# Swaps in a minibinder against a YceI-like protein

The target is a lipid/polyisoprenoid-binding YceI-like domain-containing protein from Flavobacteriales, possibly shown as a single domain.

Target sequence: MKNLVHLIALVFVTQLYAQEVSTSEKLPINTSKSDIKWSCDYSFYFNGHYGLVNFEEGYFTKTDGKISGGSFVIDLNTIRATDMEAEGNESLTKHLKDPDFFDVKRFPKATLVITDITYHDATHFEAKADMTIKGVTEPVKFQAELDFATKTMTTKFKIDRTRWGINYNSAIKDSAISDAVGFEVKLSL

Starting binder sequence: MLTEEELKKVIELIKKKAGDKFEGNFLVLDFISMAVLFYDDGDYIYEFYYDKDKETVAYWKKKR

Every structure and outcome here comes from computation, and no affinity has been measured.

## Step 1: E47F/K54P

How does the starting binder respond to E47F/K54P?

Result: The modelled interface deteriorates sharply, and no reliable placement is found. Binder E47, on the third strand, had hydrogen-bonded to target H49, while binder K54, in a loop, formed a salt bridge with target E90. Neither new side chain can preserve those bonds, and proline also restricts the backbone. Either swap could be responsible. The starting design remains the incumbent, the best so far.

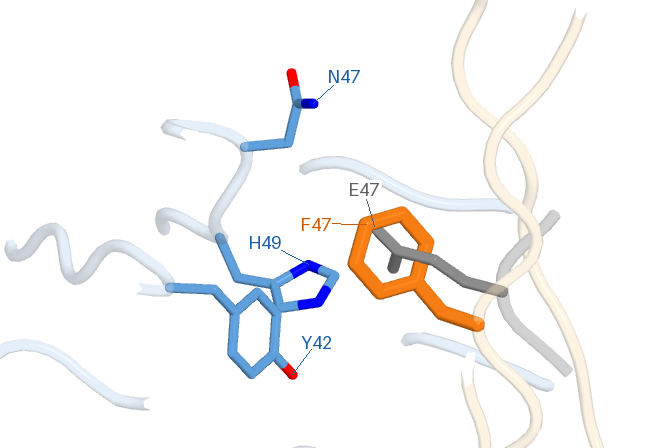
E47F beside target Y42, N47 and H49, with the old side chain gray, the new one orange and target residues blue. Throughout, dashed lines are the polar contacts of just the one model drawn; some don't hold up in repeat predictions, and the text doesn't count them.

## Step 2: L27E/I32D

What happens when L27E/I32D replaces two hydrophobic residues with acids?

Result: The pair is predicted to be very harmful, leaving the binder's position uncertain. Binder L27, on the first strand, only grazed target F46, but loop residue I32 rested against target D98, P99 and D100. An aspartate there may be repelled by the target's own aspartates, although L27E could also contribute.

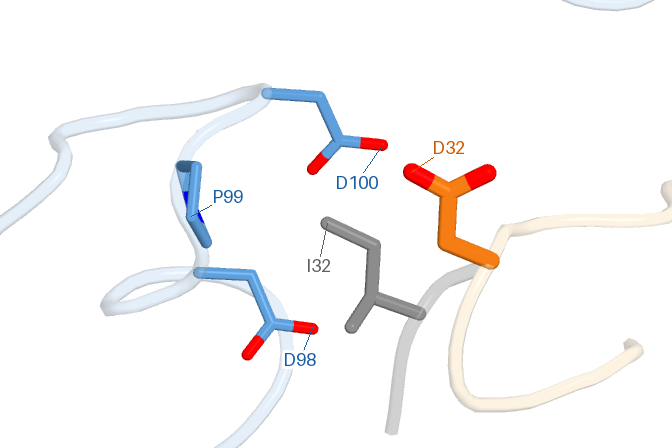
I32D with target D98, P99 and D100.

## Step 3: S33N/D53Y

What do the loop swaps S33N/D53Y do?

Result: They are expected to reduce affinity greatly, and the model cannot settle on a complex. Binder S33 had hydrogen-bonded to target D98 through both backbone and side chain, and binder D53 paired with target K94. Asparagine may not match serine's short reach, and tyrosine lacks the charge for a salt bridge. The incumbent stands.

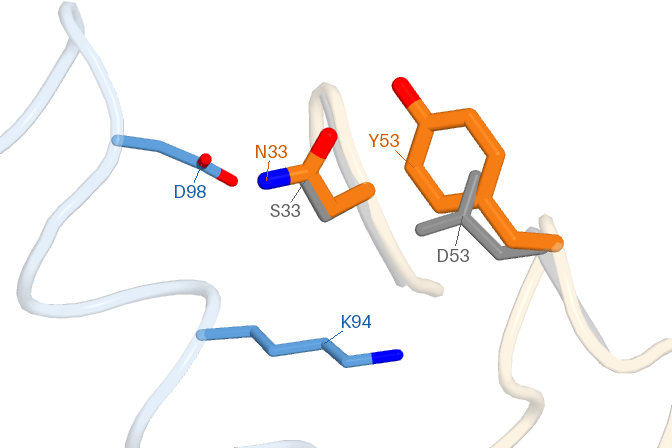
S33N/D53Y laid onto the incumbent's pose, with target K94 and D98.

## Step 4: V36I/A58V

What follows from enlarging two strand residues with V36I/A58V?

Result: The modelled interface improves. Binder position 36 still just brushes target Y42, and position 58 still lies against target E87. Elsewhere, binder L27 gains target F44, and binder F38 trades target F46 for F44 and Y45. Binder I45 loses target F46, and binder Y49 loses target S91. The new side chains both suit strands and may subtly reseat the sheet, but their own contacts do not explain the gain. Both carry forward in the new incumbent.

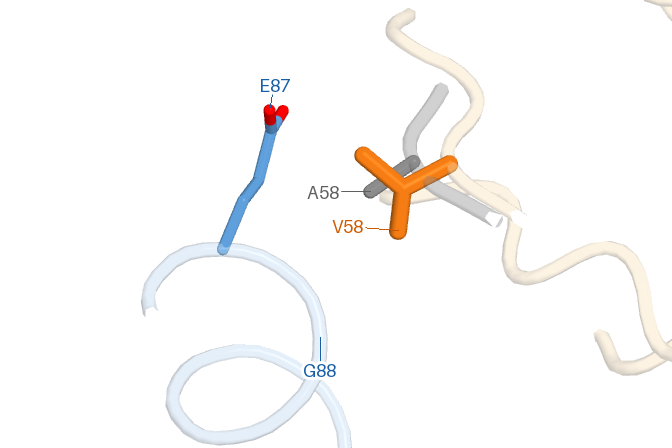
A58V with target E87 and G88.

## Step 5: L27F

How does an aromatic ring fare in L27F?

Result: This swap is predicted to diminish binding substantially. Binder L27 lay against target F44, whereas phenylalanine meets target F46, I172 and A176. Meanwhile, binder F38 and E47 lose target Y45, and binder Y49 loses its hydrogen bond to target Y42. The ring appears to gain its contacts by disturbing the fit along the target's aromatic loop, so leucine stays.

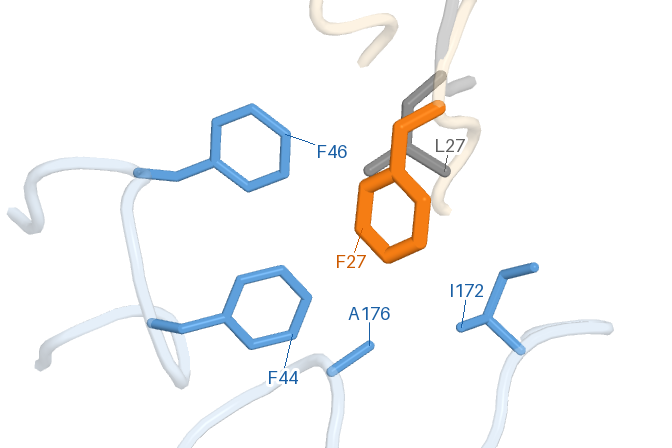
L27F with target F44, F46, I172 and A176.

## Step 6: L29E

What is the effect of L29E on the first strand?

Result: It is predicted to be harmful. Binder L29 nestled against target K173, A176 and I177. Glutamate still touches A176 and I177, and adds hydrogen bonds to target S175 and the A176 backbone. However, binder D30 and F31 lose target K173, and binder S33 loses its backbone bond to target D98. The new polar bonds apparently fail to compensate for a looser grip nearby and a charge in a largely nonpolar spot.

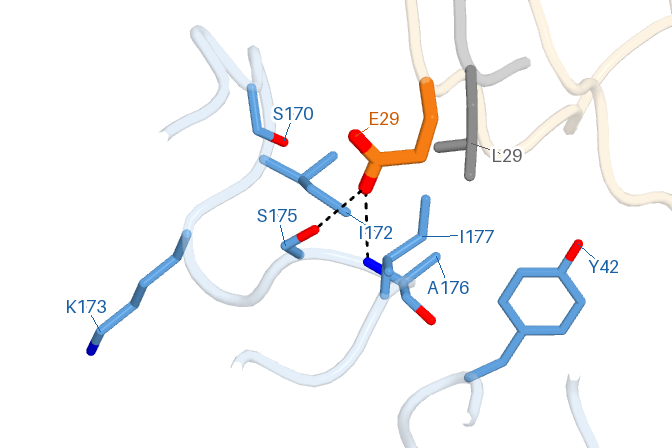
L29E with target Y42, S170, I172, K173, S175, A176 and I177.

## Step 7: L29I/E47R

What comes of combining a leucine isomer with a charge reversal in L29I/E47R?

Result: The modelled interface deteriorates markedly. Isoleucine at binder position 29 only skims target K173 and A176. In the incumbent, binder E47 hydrogen-bonds to target Y42, Y45, N47 and H49, but arginine bonds only to the N47 backbone. Replacing an acceptor with a long donor plausibly dismantles that network. Both sites lose contacts, so the blame cannot be divided.

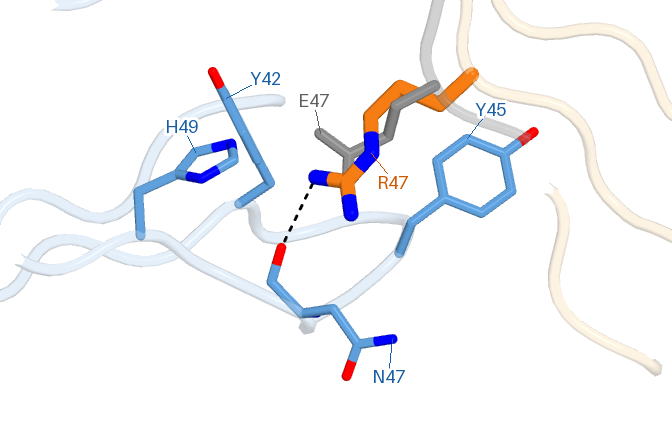
E47R with target Y42, Y45, N47 and H49.

## Step 8: F38H/E47D

How does the binder fare with the smaller side chains of F38H/E47D?

Result: A large reduction in affinity is expected. Binder F38, on the second strand, sat among target Y42, F44 and Y45, and histidine shifts to Y45 and F46. Aspartate at binder position 47 keeps the charge but loses the hydrogen bonds, merely grazing target F46 and N47. The acid may be too short, the ring too polar, or both.

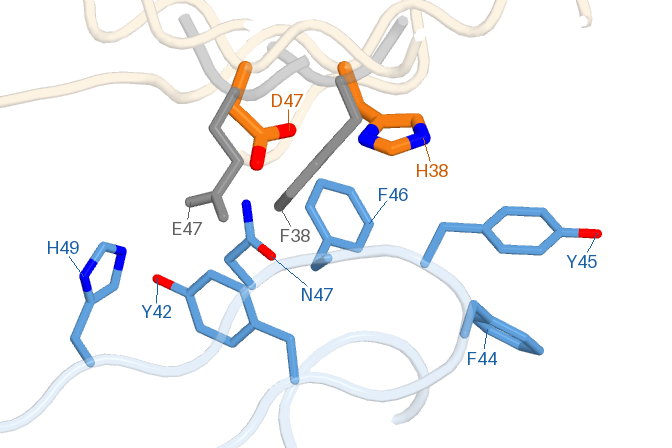
F38H/E47D with target Y42, F44, Y45, F46, N47 and H49.

## Step 9: N25D/D51S

What happens when N25D/D51S adds one acid and removes another?

Result: The pair is predicted to boost binding. Binder loop position 25 has no lasting target contact before or after. Binder D51, on the third strand, had a hydrogen bond to target S91 and a salt bridge with K94, while serine only brushes S91. These losses do not explain the gain. In the starting design, D51 lay near target E90, so relief of repulsion is possible, but neither swap is tested alone. Both join the incumbent.

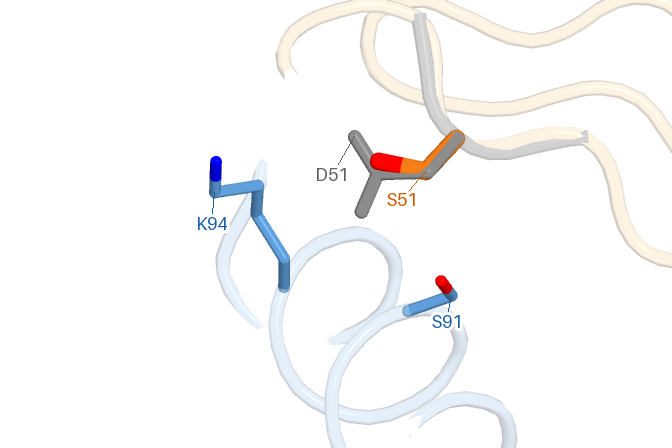
D51S with target S91 and K94.

## Step 10: L29A

What does shortening a side chain with L29A do?

Result: It is predicted to be very harmful. Binder L29's contacts with target K173, A176 and I177 give way to faint ones with S170, I172 and I177. Binder D30 and F31 again lose target K173. Alanine fares worse against its incumbent than glutamate did, suggesting that this position needs enough length to fill the space as well as nonpolar character.

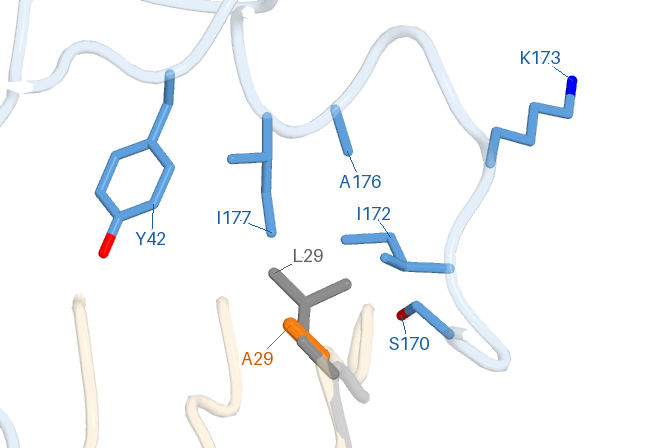
L29A with target Y42, S170, I172, K173, A176 and I177.

## Step 11: Y49I

How does Y49I, aromatic to aliphatic on the third strand, affect the complex?

Result: The modelled interface improves greatly. Binder Y49 hydrogen-bonded to target H49 and touched H49, M84 and G88, whereas isoleucine keeps only M84. Elsewhere, binder L29 gains target I172, binder M34 gains target L92, and binder F38 gains target F46, though binder I45 loses target Y45. A compact hydrophobic residue suits methionine and probably lets the surrounding surfaces settle closer together. This variant becomes the incumbent.

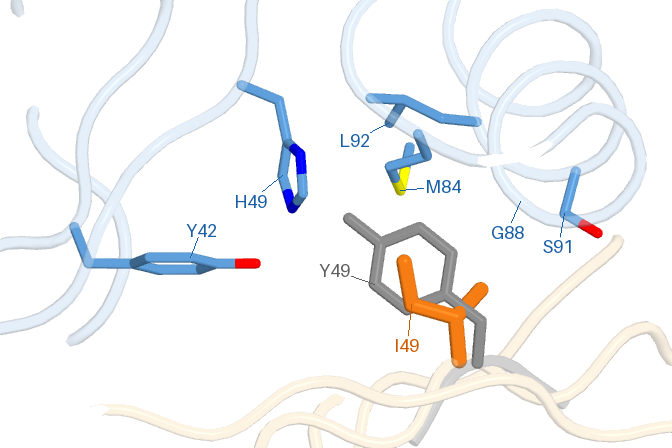
Y49I with target Y42, H49, M84, G88, S91 and L92.

## Step 12: L29I/E47N

What does L29I/E47N do to this incumbent?

Result: The pair is expected to reduce affinity considerably. Isoleucine at binder position 29 retains target K173 and A176 but loses I172 and I177, perhaps because it branches closer to the backbone. Asparagine at binder position 47 keeps glutamate's hydrogen bond to target Y42 but misses target H49. Binder K62 also loses its bond to target N47. Either swap may account for the decline.

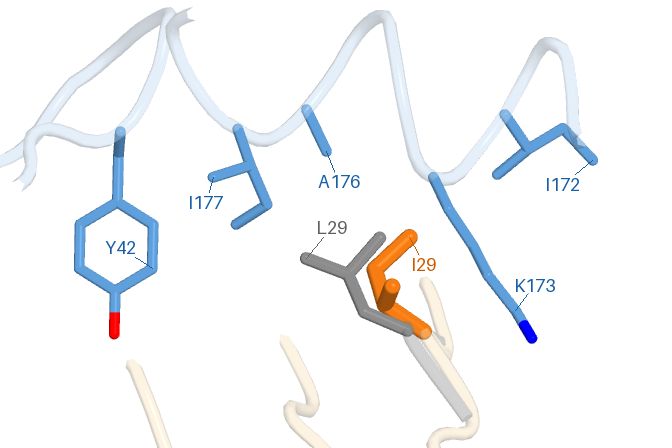
L29I with target Y42, I172, K173, A176 and I177.

## Step 13: F31V

What happens when F31V replaces a ring in the binder's loop?

Result: Binding is predicted to diminish sharply, with no dependable docking arrangement. Binder F31 spanned target H95, Y168, K173 and I177, linking separate stretches of the target chain. Valine is hydrophobic too, but is probably too small to bridge them. Phenylalanine stays.

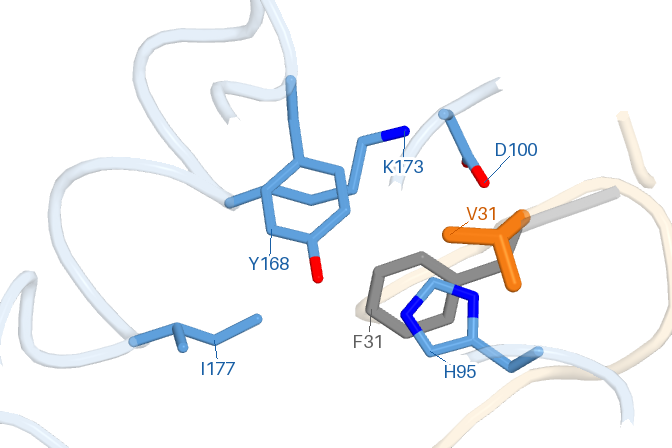
F31V laid onto the incumbent's pose, with target H95, D100, Y168, K173 and I177.

## Step 14: F31Y/F38Q

What is the effect of making two phenylalanine sites more polar with F31Y/F38Q?

Result: The combination is predicted to be very harmful. Tyrosine at binder position 31 keeps target H95 and Y168 but loses K173 and I177. Glutamine at binder position 38 keeps target F46 but loses Y42 and F44. Binder D30's backbone bond to target K173 also disappears. Nonpolar packing seems to suffer at both sites.

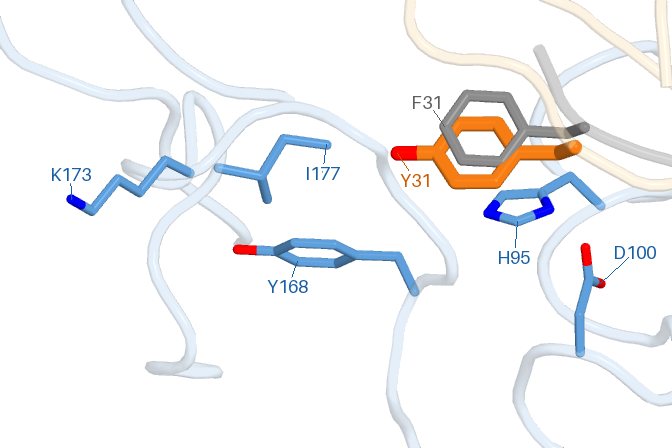
F31Y with target H95, D100, Y168, K173 and I177.

## Step 15: F31Y/I45K

How does the same tyrosine fare with a different partner, in F31Y/I45K?

Result: The modelled interface deteriorates, though less than in the previous step. Binder Y31 now keeps all of phenylalanine's partners. Lysine at binder position 45, on the third strand, keeps target F46 and adds Y45, while binder L29 loses target I172 and binder K62 loses target Y45. The hydroxyl or the new charge may fit poorly in nonpolar surroundings. The milder outcome hints that F38Q contributed to the earlier decline.

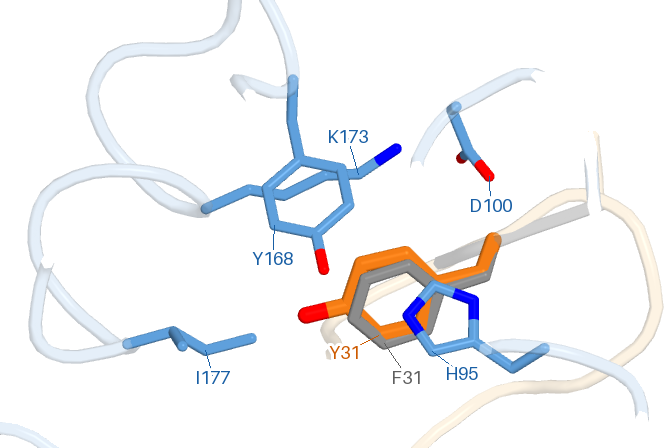
F31Y with target H95, D100, Y168, K173 and I177.

## Step 16: S33E/F38Y

What follows from adding an acid and a hydroxyl with S33E/F38Y?

Result: A steep fall in affinity is expected, and the binding geometry becomes uncertain. Binder S33 touched target K94 and hydrogen-bonded to D98, a bond that glutamate would likely replace with repulsion. Tyrosine at binder position 38 would also need room for its hydroxyl among target Y42, F44 and F46. Neither effect is isolated, and the incumbent stands.

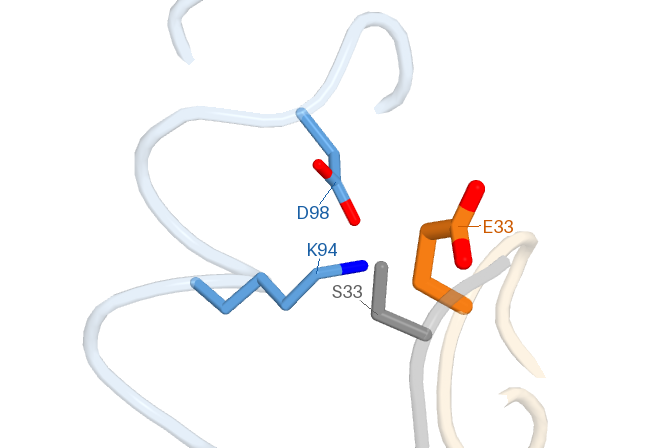
S33E with target K94 and D98.

## The final design

The best design overall comes from step 11 and carries N25D/V36I/Y49I/D51S/A58V. Its interface is modelled with confidence and is predicted to be far better than that of the starting design.

Final binder sequence: MLTEEELKKVIELIKKKAGDKFEGDFLVLDFISMAILFYDDGDYIYEFIYSKDKETVVYWKKKR

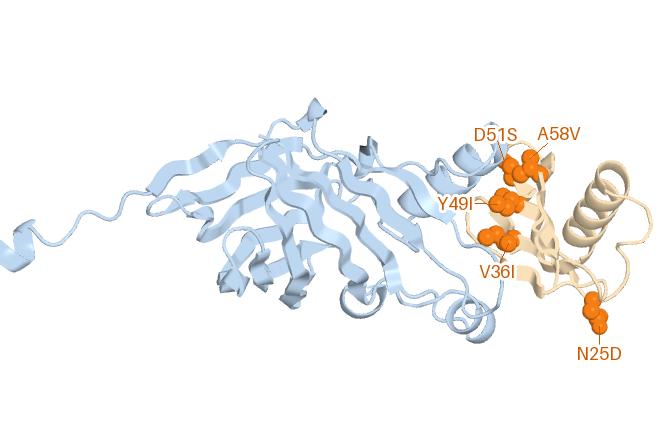
The whole final complex, with the target pale blue, the binder pale orange and side chains that differ from the start as orange spheres.

## What this target wants from a binder

The predictions favor a hydrophobic surface with well-fitted side chains. Binder position 29 suits leucine against target I172, K173, A176 and I177. Position 31 suits phenylalanine, reaching across to target H95 and Y168. Position 49 prefers isoleucine to tyrosine beside target M84, and position 27 prefers leucine to phenylalanine. Single swaps support each of these choices. Binder I32, M34 and W60 extend the nonpolar contact.

Paired swaps give less direct support for keeping binder F38 among the target's aromatic residues, binder E47 bonded to target Y42 and H49, and the small donor S33 beside target D98. Binder D53 and K54 complement the charges of target K94 and E90. The predictions also favor V36I/A58V and N25D/D51S, each as a pair.

The models argue against shrinking binder positions 29 and 31 or putting an acid at 29, and more tentatively against acids facing target D98 and D100. They also caution against judging a swap by its own contacts: L27F and L29E add interactions yet are predicted to be harmful, while Y49I gives some up and is predicted to be very helpful.